A nanobody against the UPF0102 protein DCY07_01960

A tryptophan projects from a helix of DCY07_01960, a UPF0102 protein from Alphaproteobacteria, offering its broad ring to the nanobody examined here.

Target sequence: MSKQAPHRTTRQKRGLLSYRRGHIAEFQCRIALWLKGYRIIAARYKTHQGEIDLIATRGNTLAFIEVKARRDQLAAAEAVTEAQKARLARTGNLFLARQRGFSRFTIRFDCMIVLPWRWPIHIENAFSPPTI

Starting nanobody: QVQLVESGGSLVQPGGSLRLSCAASGRTSSIDVYGWFRQAPGKEREFVAAILTSGGSTNYADSAKGRFTLSRDNTKNTVYLQMNSLKPDDTAVYYCAALSKSQIQSLGSGGGYWGQGTQVTVSS

Computed backbone of the complex, before any changes:
Amino acid sequence: MSKQAPHRTTRQKRGLLSYRRGHIAEFQCRIALWLKGYRIIAARYKTHQGEIDLIATRGNTLAFIEVKARRDQLAAAEAVTEAQKARLARTGNLFLARQRGFSRFTIRFDCMIVLPWRWPIHIENAFSPPTI
Amino acid sequence: QVQLVESGGSLVQPGGSLRLSCAASGRTSSIDVYGWFRQAPGKEREFVAAILTSGGSTNYADSAKGRFTLSRDNTKNTVYLQMNSLKPDDTAVYYCAALSKSQIQSLGSGGGYWGQGTQVTVSS
């Protein structure tokens, strides 16, 4: 007698938790950026080239920010992959092509790491953009 | 919609203590975070301390950790910054600020509500 268990996979439950954690992490990053004097220009900036979690300015700096919501410090140590870096750079270049006024800005690619019950860690210049 | 009024700034000697207050009025139920910032002459405004209205979690700048304590009166719309072991480098105008959830969620937001500032001078 075989028994099929039509059950949502553990992957689906983890996906929902990751989505909620990512949304909460973005909210916490906005507060942290505001405390540092940043002005948020866009959130979840989507193009056919990819998506940027946050775009913010402070002074003459424009930062394209990847938000990493992680369960613990071991998971937080994961490096930004080369594919993620390339996608962020392509999407950032498209943003700059569409938006006037940033030609004299210093462009920076940052990472913000959010762990449970802690304020975000902001890593400025987390990687250098590839030459385009 | 929200007004912030700082008080308690004065002249103190190095090593002294001072307590700043920030009284909030208006639509304060919408505020998600209160913060203290400071600006010394010729310098950019910098973060000092912040408290989330939900849960009371605090965050301090490195320059403030161990010396400053931010607290909020549960029955009102007042936050306090207790400043101990003051140094000449702490001389600045101290600003109270607040941010609502809608301001946090809005694209292009850079504002928040700000008080007028209160002068703290640490000098022998």
């Amino acid at each position: 007698m075989s028994k099929q268990a039509p059950h949502r996979t553990t992957r689906q439950k983890r996906g929902l938790l990751s989505y909620r954690r990512g949304h909460i992490a973005e909210f916490q990053c906005r507060i942290a950026l505001w405390l540092k004097g940043y002005r948020i220009i866009a959130a979840r900036y989507k193009t056919h080239q990819g998506e940027i979690d946050l775009i913010a300015t402070r002074g003459n700096t424009l930062a394209f920010i990847e938000v990493k919501a992680r369960r613990d410090q071991l998971a937080a140590a994961e490096a930004v992959t080369e594919a993620q870096k390339a996608r962020l750079a392509r999407t950032g270049n498209l943003f700059l092509a569409r938006q006037r006024g940033f030609s004299r800005f210093t462009i920076r690619f940052d990472c913000m790491i959010v762990l449970p019950w802690r304020w975000p860690i902001h890593i400025e210049n987390a990687f250098s953009p590839p030459t385009i | 919609q929200v007004q912030l009024v700082e008080s308690g700034g004065s002249l103190v000697q190095p090593g002294g203590s001072l307590r700043l207050s920030c009284a909030a009025s208006g639509r304060t139920s919408s505020i998600d975070v209160y913060g203290w910032f400071r600006q010394a002459p010729g310098k950019e405004r910098e973060f000092v301390a912040a408290i989330l209205t939900s849960g009371g979690s605090t965050n301090y700048a490195d320059s403030a950790k161990g010396r400053f304590t931010l607290s909020r009166d549960n029955t009102k719309n007042t936050v306090y910054l207790q400043m101990n072991s003051l140094k000449p480098d702490d001389t600045a105008v101290y600003y109270c600020a607040a941010l609502s959830k809608s301001q946090i969620q809005s694209l292009g937001s850079g504002g928040g509500y700000w008080g007028q500032g209160t002068q703290v001078t640490v000098s022998s």

That tryptophan, W34, shares a helical surface with F27, R30, I31 and L35, flanked by a strand (R39 to A43) and a loop (W117 to W119). The nanobody meets the helix with all three CDRs and its framework, the strand with CDR3, and the loop with CDR2. All structures and outcomes are computer predictions, with binding judged from a modelled interface rather than measured.

Each design is compared with the parent, the best design so far. Substitutions are always in the nanobody, which is numbered sequentially rather than by an antibody scheme.

1. D32Q replaces a CDR1 aspartate that grazes target F27, and G108N a CDR3 glycine whose backbone hydrogen-bonds to that of target I40. The design scores above the parent, and both substitutions are kept. Q32 packs against F27, while N108 holds no steady contact. Nanobody L52 also reaches I31, and Q105 gains a backbone hydrogen bond with R30. A neutral amide may suit the aromatic ring better than a carboxylate does.

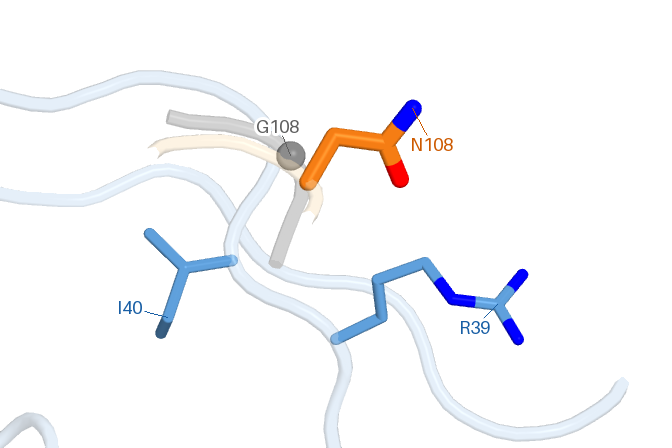
G108N beside target R39 and I40, with the old residue gray, the new one orange and the target blue. The close-ups each come from a single predicted structure, whose polar contacts are dashed; some don't hold up in repeat predictions, and the text doesn't count them.

2. S57I removes a CDR2 serine hydrogen-bonded to target W119, while L107I reshapes a CDR3 side chain resting on target A42. Scoring above the parent, this design succeeds it. I57 lies against W117 and W119, and I107 covers I41 as well as A42. Either gain in nonpolar contact could be responsible.

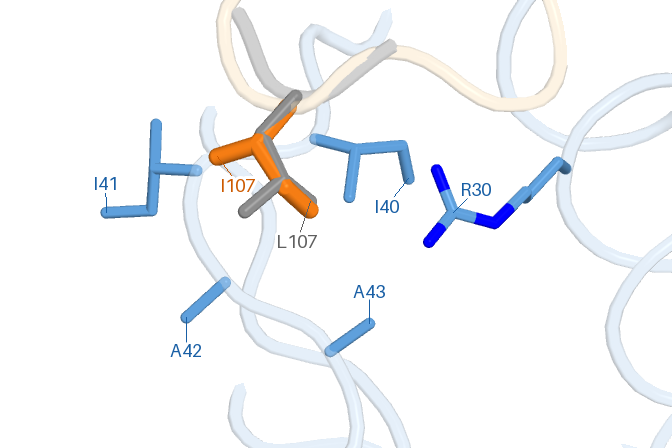
L107I with target R30 and I40 to A43.

3. L99Q and I104Y alter CDR3, where L99 touches target W34 and I104 sits against F27, R30 and I31, with a backbone hydrogen bond to R30. The design scores far below the parent. No reliable pose emerges, so contacts cannot explain the result, though a polar group beside W34 and a bulky ring at 104 are both plausible liabilities.

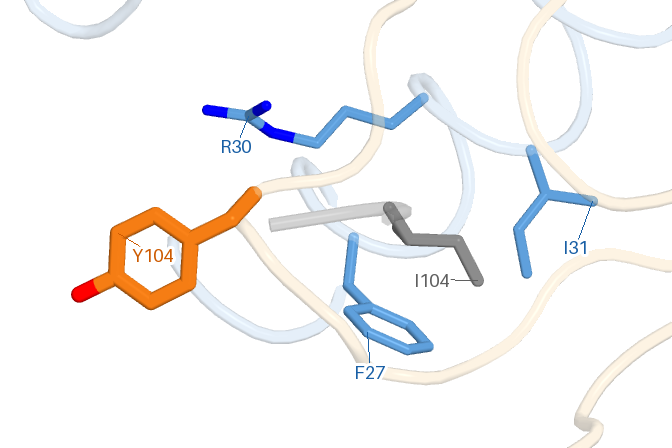
I104Y laid onto the parent's pose, near target F27, R30 and I31.

4. I57L changes the residue against target W117 and W119, and I104P the one against F27, R30 and I31. The pair scores far below the parent and cannot be placed on the target with confidence. Proline, which restricts the backbone and lacks an amide hydrogen, seems the likelier cause.

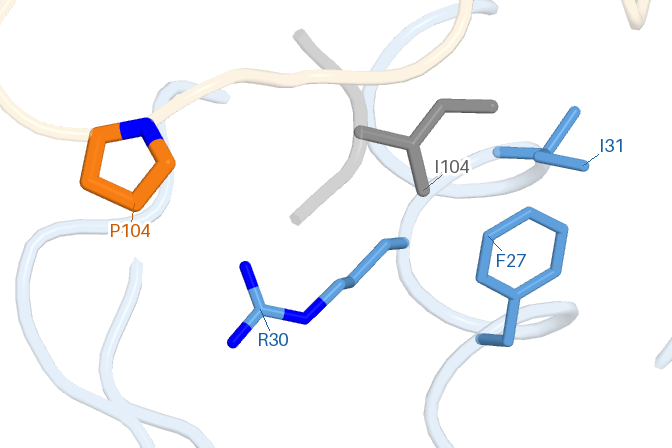
I104P superimposed on the parent's pose, with target F27, R30 and I31.

5. K101Y and Q105W put aromatic rings at two CDR3 positions that contact target F27. The design scores about level with the parent, which stays. Y101 keeps F27, W105 spreads over H23, E26, F27 and R30, and nanobody N108 reaches I41. The wider footprint brings no evident predicted benefit.

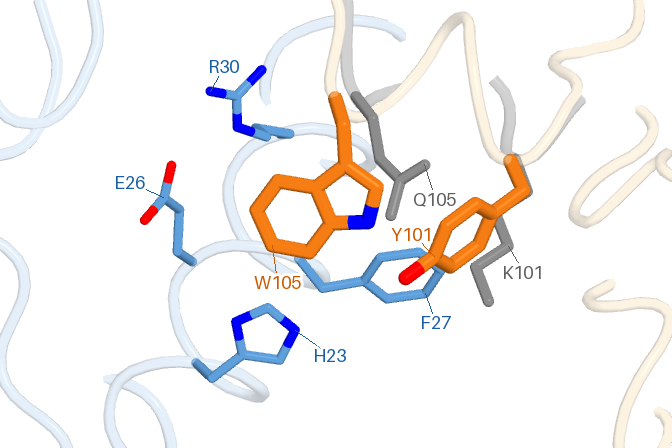
Q105W and K101Y with target H23, E26, F27 and R30.

6. I57Y enlarges the side chain on target W117 and W119, and A97Y replaces a CDR3 alanine against W34. The result scores far below the parent. Y57 packs against W117 and R118 and forms hydrogen bonds with the loop, Y97 still meets W34, and nanobody I107 and N108 gain contacts. However, nanobody A50, L52 and L99 lose their packing with L35, I31 and W34, respectively, suggesting that bulk at 97 displaces the helix.

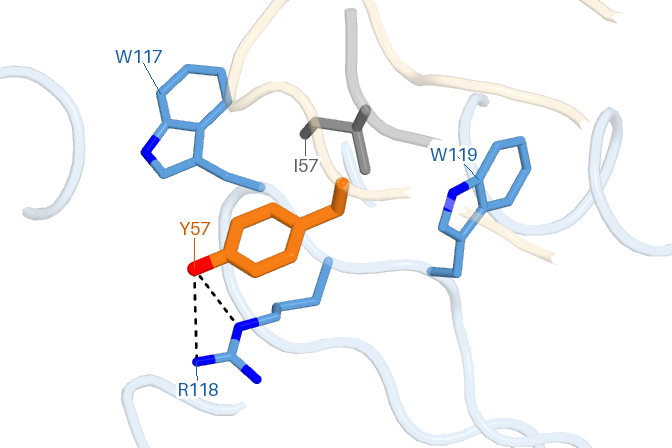
I57Y beside target W117, R118 and W119.

7. A50Y replaces a CDR2 alanine touching target L35 and W119. N108Y changes a residue whose backbone, in this parent, pairs with that of target I40. Together they score far below the parent. With no dependable pose, crowding at 50 is only a guess.

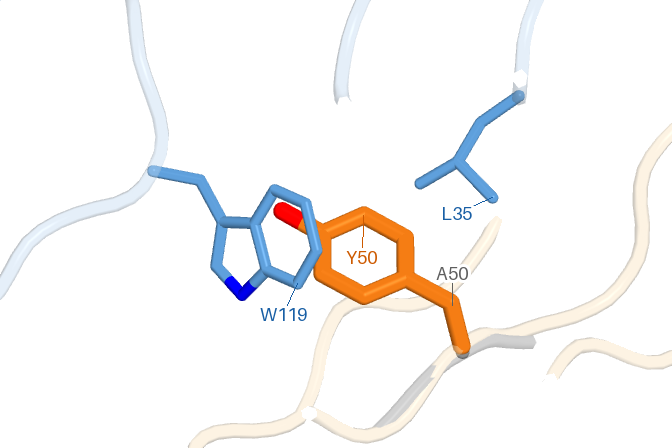
A50Y laid onto the parent's pose, near target L35 and W119.

8. A98F enlarges a CDR3 residue that skims target W34, and I104L moves the branch point of the side chain on F27, R30 and I31. This design scores below the parent. F98 remains marginal, and L104 keeps R30 and I31 but loses F27, as do nanobody Q32 and K101. Isoleucine's shape may help seat the nanobody on the helix, although F98 could also contribute to the loss.

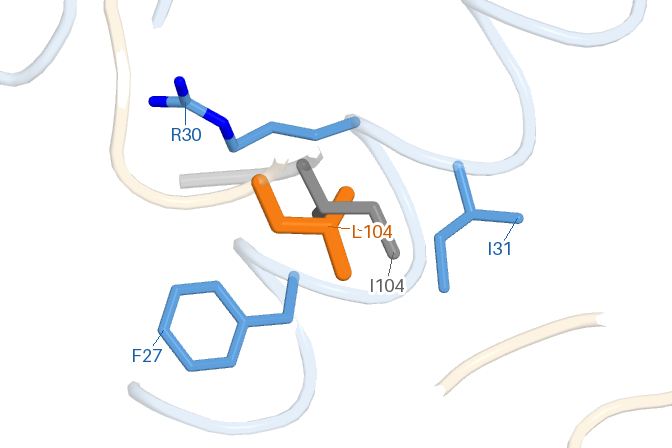
I104L with target F27, R30 and I31.

9. Q32E adds a charge to the residue on target F27, and I57F a ring to the one on W117 and W119. The score hardly moves, and the parent is retained. E32 keeps F27, while F57 meets both tryptophans and R118. Unless the effects cancel, both are tolerated, so reach may matter more than neutrality at 32.

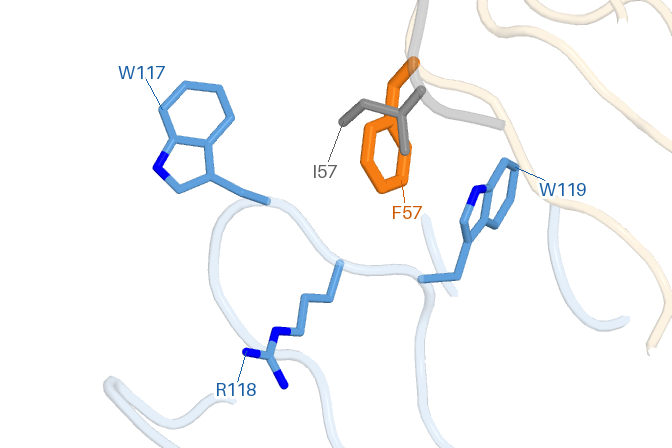
I57F beside target W117, R118 and W119.

10. L99A shortens the side chain on target W34, while I104F enlarges the one on F27, R30 and I31. The combination scores far below the parent. Both positions keep their partners, but nanobody T58 and N108 lose backbone hydrogen bonds to W119 and I40, and Q105 leaves F27. Accommodating the phenyl ring may shift the surrounding interface.

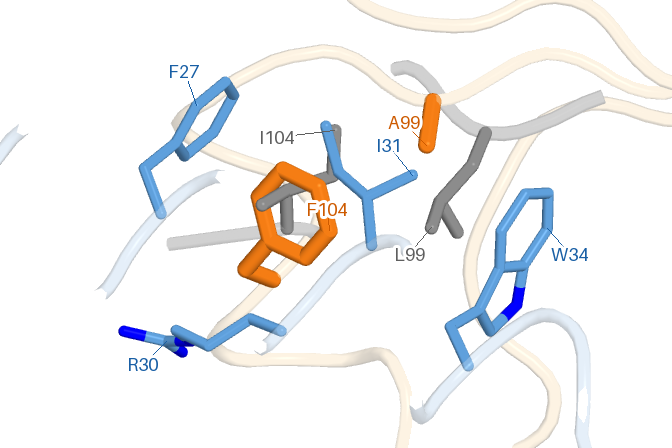
I104F and L99A with target F27, R30, I31 and W34.

11. Q32F replaces the glutamine against target F27, and S106D a CDR3 serine that brushes R30. The design scores far below the parent. F32 touches F27 and I31, D106 finds no stable partner, and nanobody L52 and N108 lose their I31 packing and I40 backbone bond. The ring may compete with L52, or the aspartate may disturb CDR3.

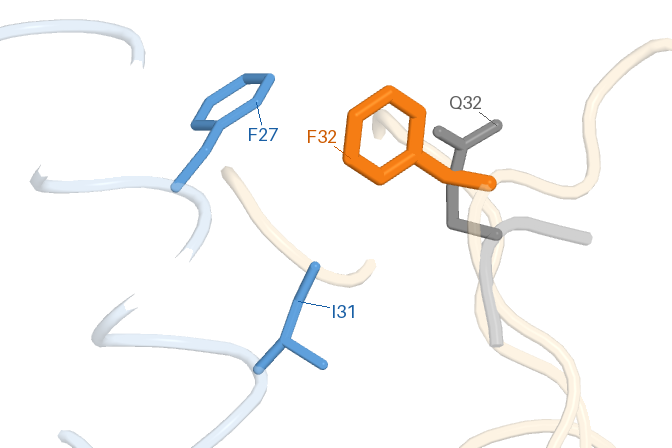
Q32F beside target F27 and I31.

12. T58G and N59G strip the side chains from two CDR2 residues that engage target W119, T58 by a backbone hydrogen bond and N59 by packing. These glycines score far below the parent. G58 scarcely reaches W119, G59 has no lasting contact, and nanobody L52 and Q105 lose their packing with I31 and F27. Lost surface and a more flexible backbone are likely causes.

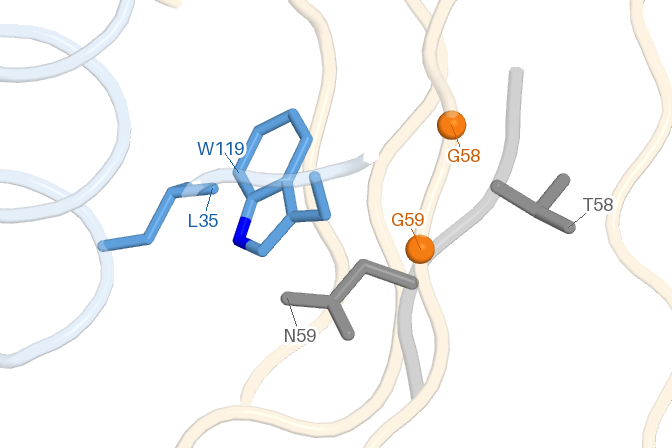
N59G and T58G with target L35 and W119.

13. L99A again trims the leucine on target W34, now with S109G at a CDR3 serine that grazes R39. The design scores above the parent and takes its place. A99 still touches W34, and G109 stays peripheral. Nanobody I104 gains W34 and V33 gains L35, although A97 loses W34 and T58 its bond to W119. A smaller residue at 99 may let the helix settle closer, or glycine may relax CDR3. The result also points to I104F as the main liability in design 10.

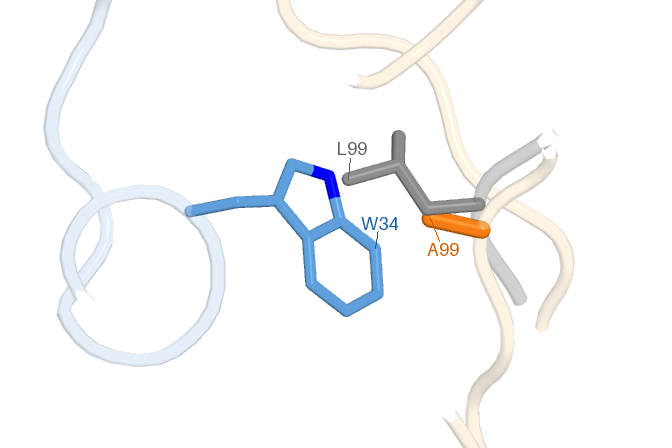
L99A beside target W34.

14. A98V changes an alanine at the fringe of target W34, and N108I an asparagine that pairs with the I40 backbone and packs against I41. The pair scores below the new parent. V98 stays marginal, I108 only skims R39 and I40, and nanobody G111 loses its backbone hydrogen bond to W34. Branching near the backbone at either position may distort CDR3.

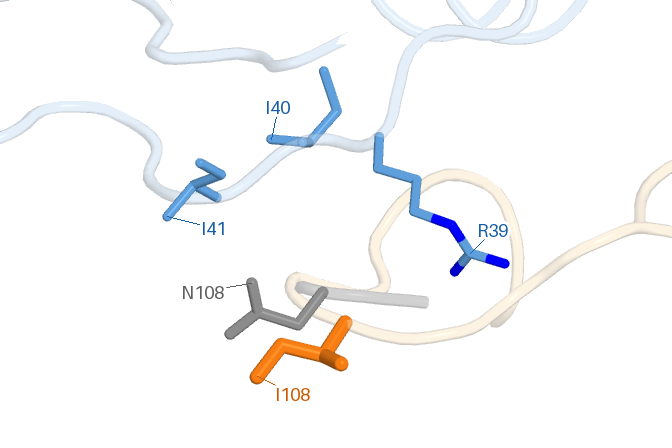
N108I with target R39, I40 and I41.

15. G55N adds a side chain at a CDR2 position with no steady target contact, and K101L replaces the lysine on target F27. This design scores far below the parent. N55 brushes Q28 and W117, and L101 keeps F27, but nanobody Q105 loses it. These modest changes do not explain so large a drop.

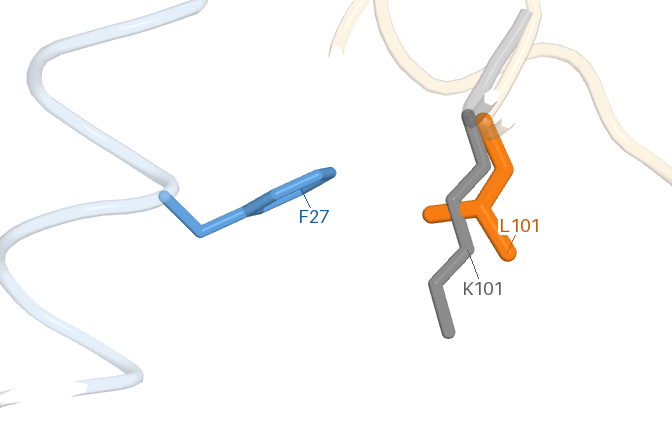
K101L beside target F27.

16. I104L alters the residue now spanning target F27, R30, I31 and W34, while Q105T shortens a neighbor that touches F27 and has a backbone hydrogen bond with R30. The result scores below the parent. L104 keeps F27, I31 and W34 but trades R30 packing for a backbone bond. T105 retains only F27, and nanobody V33 loses L35. As in design 8, leucine may fit less well, though its effect is not isolated.

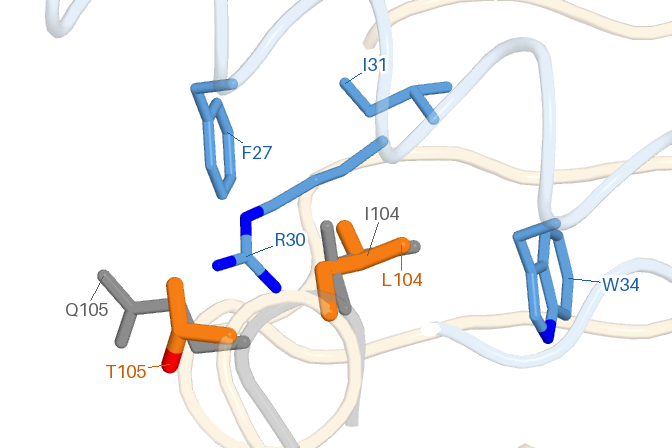
I104L and Q105T with target F27, R30, I31 and W34.

Design 13 is the best overall. Carrying D32Q, S57I, L99A, L107I, G108N and S109G, it scores far above the starting nanobody and has a confidently predicted interface.

Final nanobody: QVQLVESGGSLVQPGGSLRLSCAASGRTSSIQVYGWFRQAPGKEREFVAAILTSGGITNYADSAKGRFTLSRDNTKNTVYLQMNSLKPDDTAVYYCAAASKSQIQSINGGGGYWGQGTQVTVSS

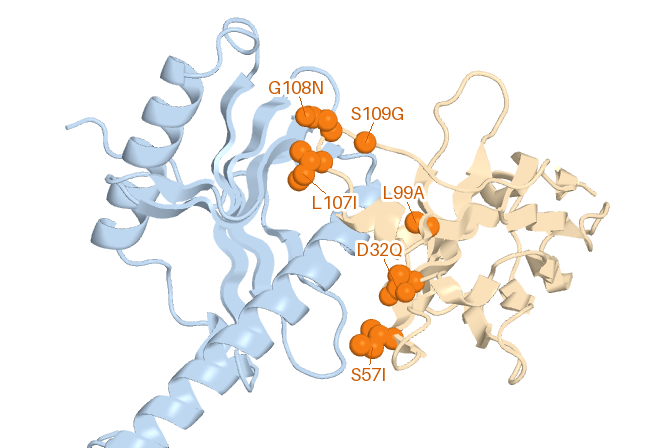
The final complex, with the target pale blue, the nanobody pale orange and the substituted side chains as orange spheres.

The predictions favor a close, largely nonpolar fit to the target helix. Nanobody I104 spans F27, R30, I31 and W34, a small A99 adjoins W34, and V33, F37, F47 and A50 cover L35. The long polar side chains of nanobody Q32, K101 and Q105 surround F27. On the flanks, the models prefer a hydrophobic residue at 57 against the loop tryptophans, supported by N59, and I107 and N108 along the strand, with backbone pairing to target I40.

Because substitutions come in pairs, the cautions are inferences. The predictions disfavor replacing I104, putting large rings at 32, 50 or 97, enlarging A98, making 108 bulky and hydrophobic, or reducing 58 and 59 to glycine. Extra contact at the edges is not expected to compensate for disturbed packing on the helix.